# Fitting an antibody Fv to ribosomal protein uS17

An isoleucine ends the target chain, offering a branched hydrocarbon side chain among charged neighbors. The target was small ribosomal subunit protein uS17 from the Patescibacteria group, and the site lay mostly on its strands. All structures and binding outcomes here were computed rather than measured.

Target: MSKVSTAATTEQPKIGGRQFNGTVVSDKNDKTIVVKVESIKQHPKYHKRYTVSRRFKVHDEKNEYHVGDKVVFVECRPLSRDKRWRVSHKI

Starting Fv: VH: QVQLVESGGVVVQPGGSLRLSCAASGFTFSKHFMHWVRQAPGKGLEWVSLITDKRGETHYSDSVKGRFTISRDNSKNSLYLQMNSLRTEDTALYYCAKLTFFISKEDQEDAWGQGTLVTVSS VL: QSVLTQPPSASGTPGQRVTISCSGSSANTVLPFVNWYQHLPGTAPKLLIYSNNYRASGVPDRFSGSKSGTSASLAISGLQSEDEADYYCAAHLEEGRYVFGGGTKLTVL

Backbone model:
């Protein structure tokens, strides 16, 4: 066993990386969930607020998260072109 | 308007039991996580328990785990806290709360009740 | 031991900018999403900031939240006498736990 840090996978979290919270909307793919993240925007001229959403492909190594779950996920080193996020925890 | 009204707080003996209720109105109760939060005299806010929305999963602070049970009745828009094996340190003002910590279209504001006082003393 | 650590007190004079910190008590690489509450005696807690930096409805823009590295901050600019209150950070943690920080009593001098 030489050293743990050099044996780490591309799933390694980034220190100080971004994190988001959202709701799982798809769990149909192996080790991948889709999480919907909502943001609030405010109209620049008026105080009116409105909600926008974005979907993220998030790594779920053990396939343990399912549609409807509320999760926090964090940036990690890329696992694929479209997947650089992993689940931190479920709420 | 959104409203939460707690009831059931009374003086009880150590080792006793008590059930708190919270009546909710003005929002779709079944779609929201619900919480109990307490504040003992001279102390800060302490989270007690939550129950999730439709899935009904429950979580408890270590201080109450095994003694308290959170439940909900979505048909009555009601939240409950069954408190068993009460101790003097459970003396507190108990709030029913809908806490916003996710950004969602449906949940951008908190709701809190006024609290119901539980006093555990002999 | 509180998982979220706040200074027990803070103070400022009217017009000043004051910050209140909130940090995890254990070193980790994942930071929670932080809410901030104002608590006035005799009232229910009032949500100021949720999800690190979003202001709750009706909260003046002189209140702001931020998160950097392992800590979060509530900033109050243009301090006013009515800002004298207790302030709490809160977060949802692993294992289904929700926690409040120990609270900061803000005094306006």

Numbering is sequential along each chain. Binder residues carry HC (heavy chain) or LC (light chain), and unprefixed residues belong to the target.

Initially, HC F33, HC F101, HC F102 and LC H92 gathered around the terminal I91. Each variant was made from the best design so far, the baseline, and compared with it.

## HC R55Q/F102I

With HC R55Q/F102I present, the predicted hold on the target loosened greatly. HC R55 in CDR-H2 had formed a salt bridge with D69, while HC F102 in CDR-H3 lay against N21, K70 and I91. No reliable pose emerged, and either substitution could have been responsible.

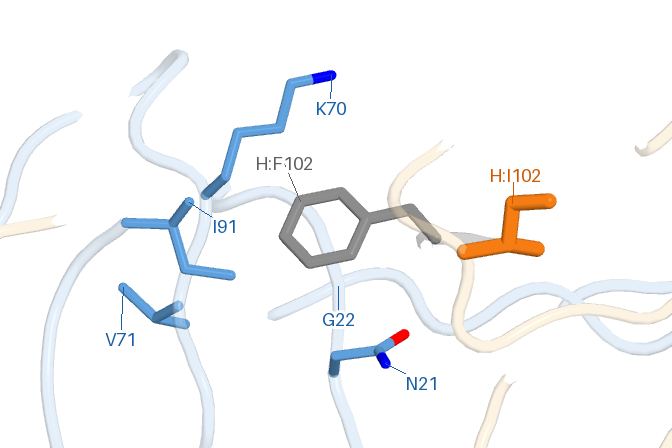
HC F102I is overlaid on the earlier pose near N21, K70 and I91, with the old side chain gray, the new orange and target residues blue. Dashes in these pictures mark polar contacts in a single prediction; the text counts only contacts that most of the models share.

## HC R55L/LC L31I

Modelling of HC R55L/LC L31I indicated impaired binding. Leucine could not replace arginine's charge pairing with D69, a plausible cost. LC L31 had bonded to Q19 through its backbone, but the variant's placement was too uncertain to show whether that survived.

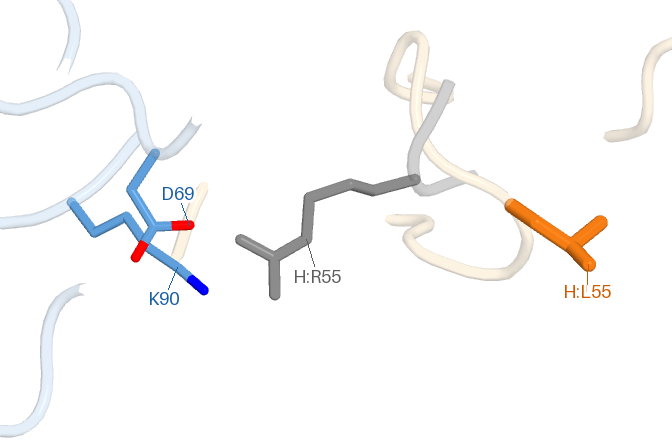
HC R55L is overlaid on the earlier pose beside D69 and K90.

## HC F102M

The HC F102M variant was predicted to bind more avidly and became the baseline. Methionine kept the contacts with N21 and K70 and exchanged I91 for G22. Its flexible, unbranched chain may have fitted the strand better than a rigid ring. The gain came although HC E57 now approached the similarly charged D69.

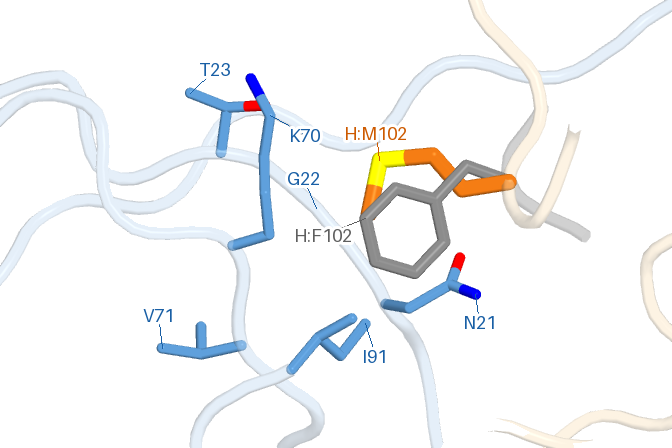
HC F102M is shown with N21, G22, K70 and I91.

## LC S26W/H92I

With LC S26W/H92I in place, computed binding fell sharply. LC S26 in CDR-L1 had made no lasting contact, whereas LC H92 in CDR-L3 had rested on I91. That made the histidine's loss the likelier cause, though the variant could not be placed reliably.

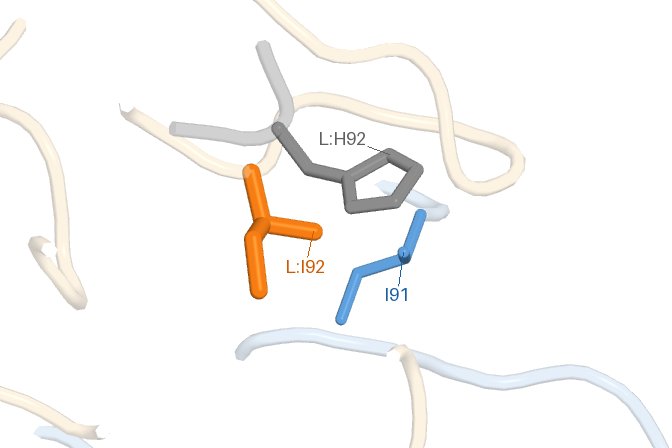
LC H92I is overlaid on the earlier pose beside I91.

## HC F101T/I103V

Variant HC F101T/I103V behaved in prediction as a severely compromised binder. In CDR-H3, HC F101 had covered K70 and I91, and HC I103 had lain along E38, S39 and I40. Both substitutions removed nonpolar surface, but their effects were inseparable, and no dependable pose resulted.

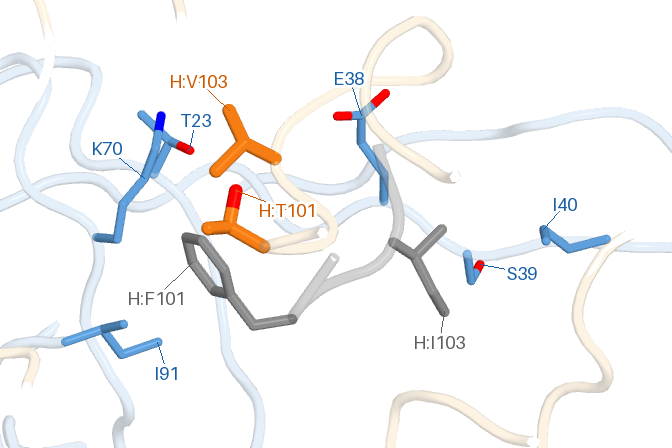
HC F101T/I103V is overlaid on the earlier pose near E38, I40, K70 and I91.

## HC F101V/S104G

Following HC F101V/S104G, predicted binding was greatly reduced, and the pose was uncertain. Valine removed the ring lying on K70 and I91, while glycine replaced a serine that only grazed E38. Glycine may have slackened CDR-H3, although it was not tested alone.

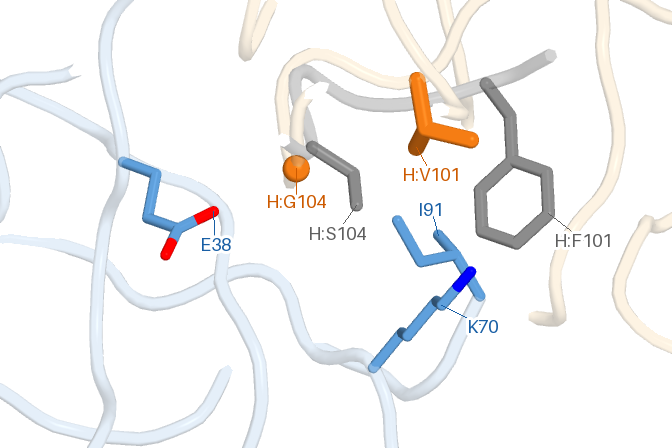
HC F101V/S104G is shown with E38, K70 and I91.

## HC I103M/LC G96A

Given HC I103M/LC G96A, the modelled grip weakened markedly, leaving no convincing pose. Methionine removed the branched shape that had met E38, S39 and I40. Alanine added a methyl group where LC G96 had skimmed K90 and I91. Either could have disturbed the fit.

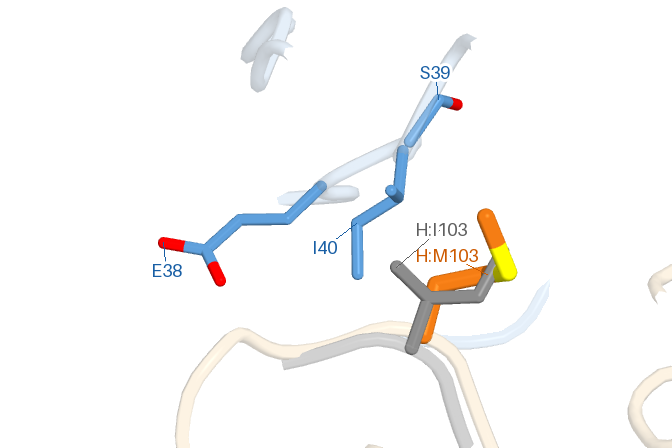
HC I103M is shown with E38, S39 and I40.

## HC I103F

The prediction for HC I103F was badly impaired binding. This substitution alone left the complex without a trustworthy arrangement. Since phenylalanine is also hydrophobic, the stretch from E38 to I40 probably selected for isoleucine's size and shape.

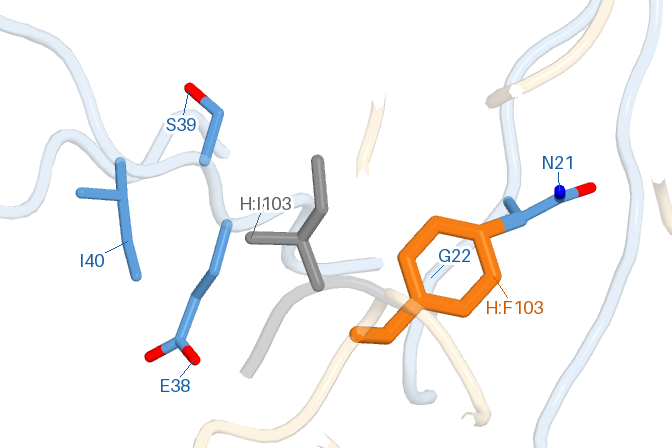
HC I103F is shown with N21, G22, E38, S39 and I40.

## LC H92L

The LC H92L variant was expected to bind far less avidly than the baseline. Leucine might seem a natural partner for I91, yet no settled pose appeared. Histidine's flat ring or polar nitrogens presumably supplied something that neither aliphatic replacement offered.

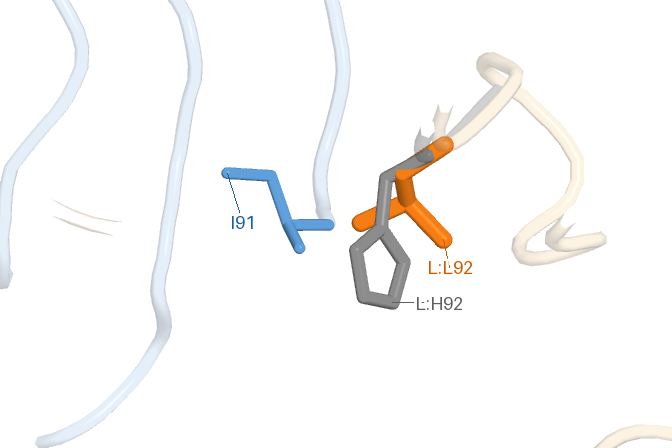
LC H92L is overlaid on the earlier pose beside I91.

## LC L93I

With LC L93I in place, predicted binding stayed about level, and the baseline was retained. Both isomers merely brushed H89 and K90 from CDR-L3, so moving the branch probably had little packing to alter.

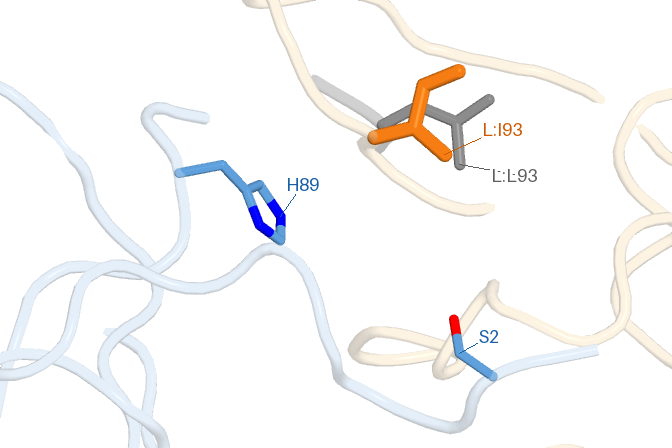
LC L93I is shown with S2 and H89.

## HC F101V/LC T29R

Variant HC F101V/LC T29R was modelled as roughly equivalent to the baseline and was not adopted. Valine gave up K70 and I91 for a glancing contact with N21, and arginine lost threonine's faint touch on M1. The ring thus seemed dispensable here, casting suspicion on HC S104G in the earlier pairing, unless arginine had compensated.

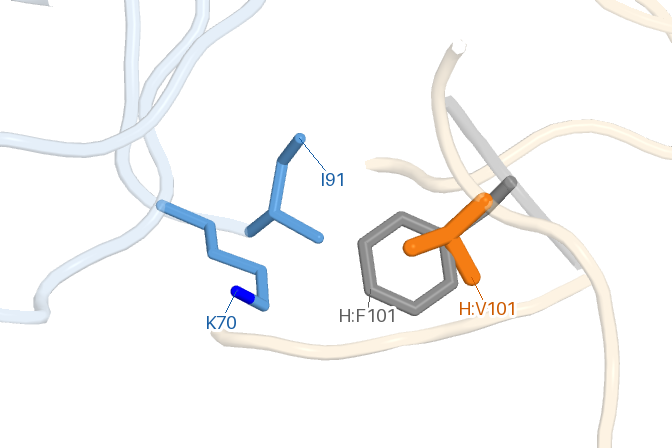
HC F101V is shown with K70 and I91.

## LC T29N/F33V

Following LC T29N/F33V, computed binding dropped steeply, with no credible pose. LC T29 had been peripheral, but LC F33 in CDR-L1 had spanned Q19, F20, N21 and V72. Valine was probably too small to cover that patch.

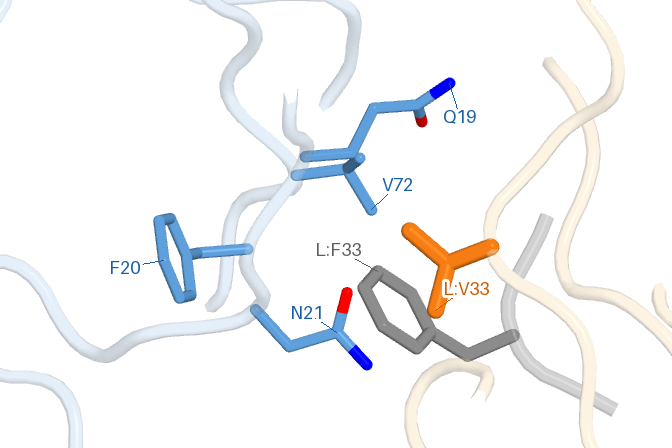
LC F33V is shown with Q19, F20, N21 and V72.

## HC T100V/LC E94K

With HC T100V/LC E94K present, the predicted hold tightened, and both substitutions were carried forward. Lysine stayed against H89 but lost glutamate's packing and hydrogen bond at V4, while HC F33 slipped off K70. HC position 100 made no steady contact before or after. These changes did not explain the gain.

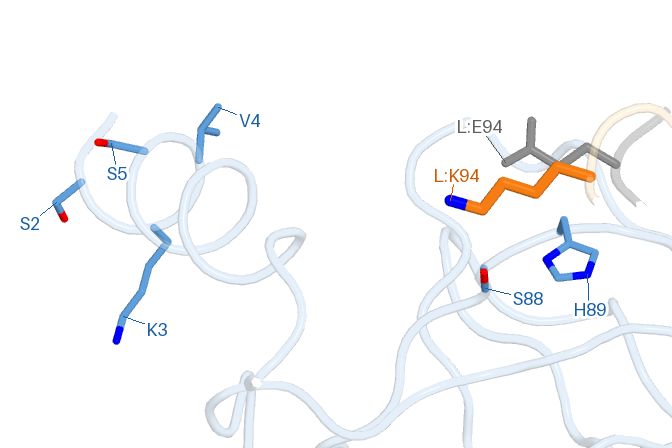
LC E94K is shown with V4, S88 and H89.

## HC R55K/LC F33N

Modelling of HC R55K/LC F33N returned heavily impaired binding. Lysine preserved the salt bridge to D69. Asparagine touched Q19 and hydrogen-bonded to its backbone but abandoned F20, N21 and V72, making the missing ring the likelier cause. Elsewhere, HC M102 lost K70, HC I103 lost E38 and LC Y54 lost I40.

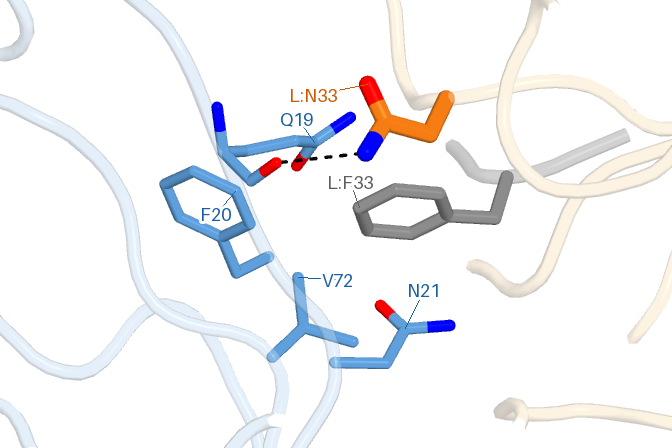
LC F33N is shown with Q19, F20, N21 and V72.

## LC V30I/L93D

The LC V30I/L93D variant was predicted to bind more avidly and became the baseline. Isoleucine lost valine's slight contact with Q19, and aspartate, like leucine, only grazed H89. HC F33 regained K70, while LC L31 lost its backbone bond to Q19. Any benefit was apparently indirect and could not be assigned to either substitution.

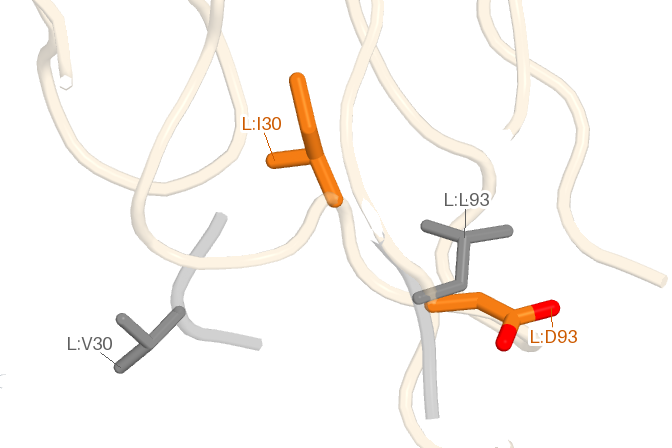
LC V30I/L93D is shown with the old binder overlaid on the new pose.

## HC K105P

With HC K105P in place, modelled binding fell. This CDR-H3 lysine had leaned on T51 and hydrogen-bonded to E38 through its backbone, whereas proline simply rested against E38. Proline lacks an amide hydrogen and restricts the backbone, which could explain the lost bond.

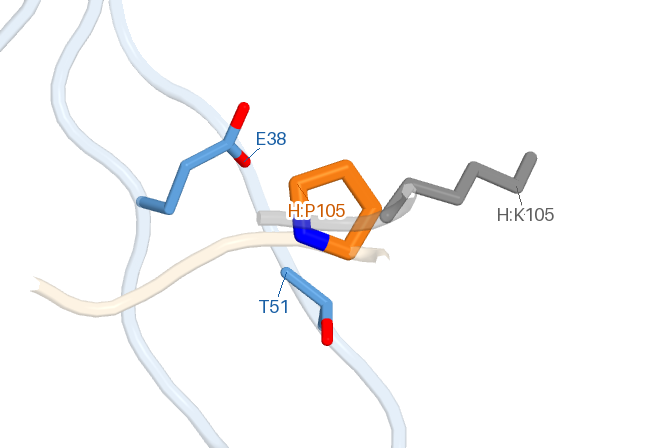
HC K105P is shown with E38 and T51.

## HC F33S/S104A

Variant HC F33S/S104A emerged from prediction as a much weaker binder. Serine in CDR-H1 lost the ring's contacts with K70 and I91, and HC F101 left both residues too. Alanine still skimmed E38, so the damage probably came from losing a ring that also supported neighboring packing.

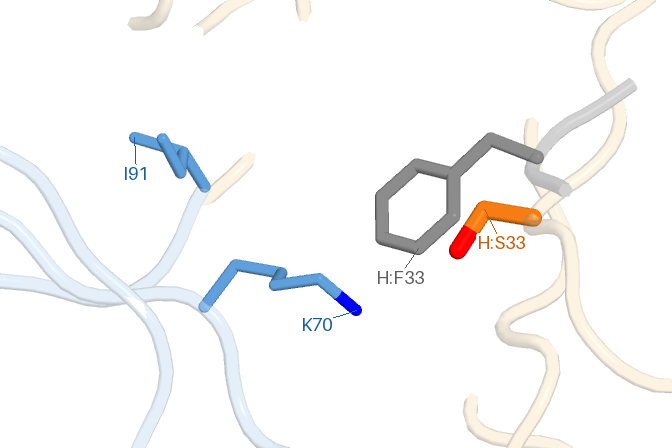
HC F33S is shown with K70 and I91.

## HC K105P/LC T29I

Following HC K105P/LC T29I, expected binding was greatly reduced. Proline touched both E38 and T51 but again lacked the backbone bond, and LC position 29 remained without steady contact. LC Y50 gained I40 while HC F101 lost K70. Why the penalty exceeded that of proline alone was unclear.

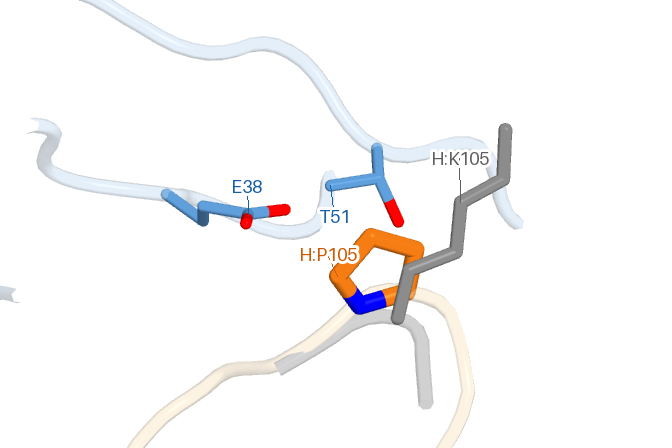
HC K105P from this pair is shown with E38 and T51.

## The resulting design

The best design combined HC T100V/F102M with LC V30I/L93D/E94K. It was predicted to bind far better than the start, with moderate confidence in its interface.

Final Fv: VH: QVQLVESGGVVVQPGGSLRLSCAASGFTFSKHFMHWVRQAPGKGLEWVSLITDKRGETHYSDSVKGRFTISRDNSKNSLYLQMNSLRTEDTALYYCAKLVFMISKEDQEDAWGQGTLVTVSS VL: QSVLTQPPSASGTPGQRVTISCSGSSANTILPFVNWYQHLPGTAPKLLIYSNNYRASGVPDRFSGSKSGTSASLAISGLQSEDEADYYCAAHDKEGRYVFGGGTKLTVL

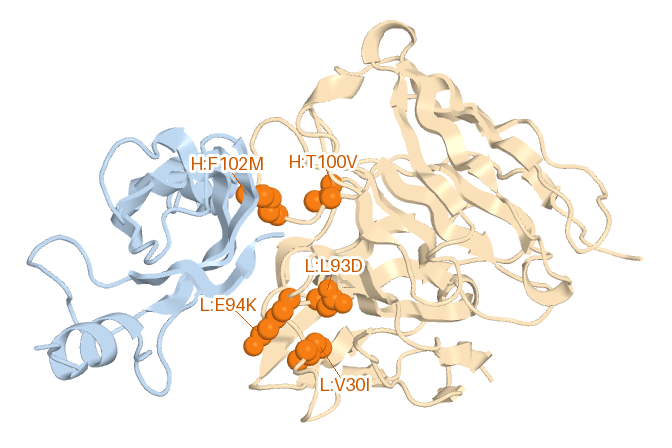
The whole complex shows the target pale blue, the binder pale orange and the substituted side chains as orange spheres.

## What the target wanted

The predictions favored rings at three positions: LC F33 across Q19, F20, N21 and V72, HC F33 on K70 and I91, and LC H92 against I91. In CDR-H3 they preferred flexible methionine at HC 102, branched isoleucine at HC 103 and a backbone able to bond with E38 at HC 105. Complementary charges completed the modelled interface, pairing HC D53 with K70, HC R55 with D69 and HC E57 with K90.

The predictions disfavored variants that replaced those three rings, reshaped HC I103, neutralized HC R55 or put proline at HC 105, although several of these lessons rested on paired substitutions. There appeared to be more freedom at HC 101 and at the lightly engaged LC 93.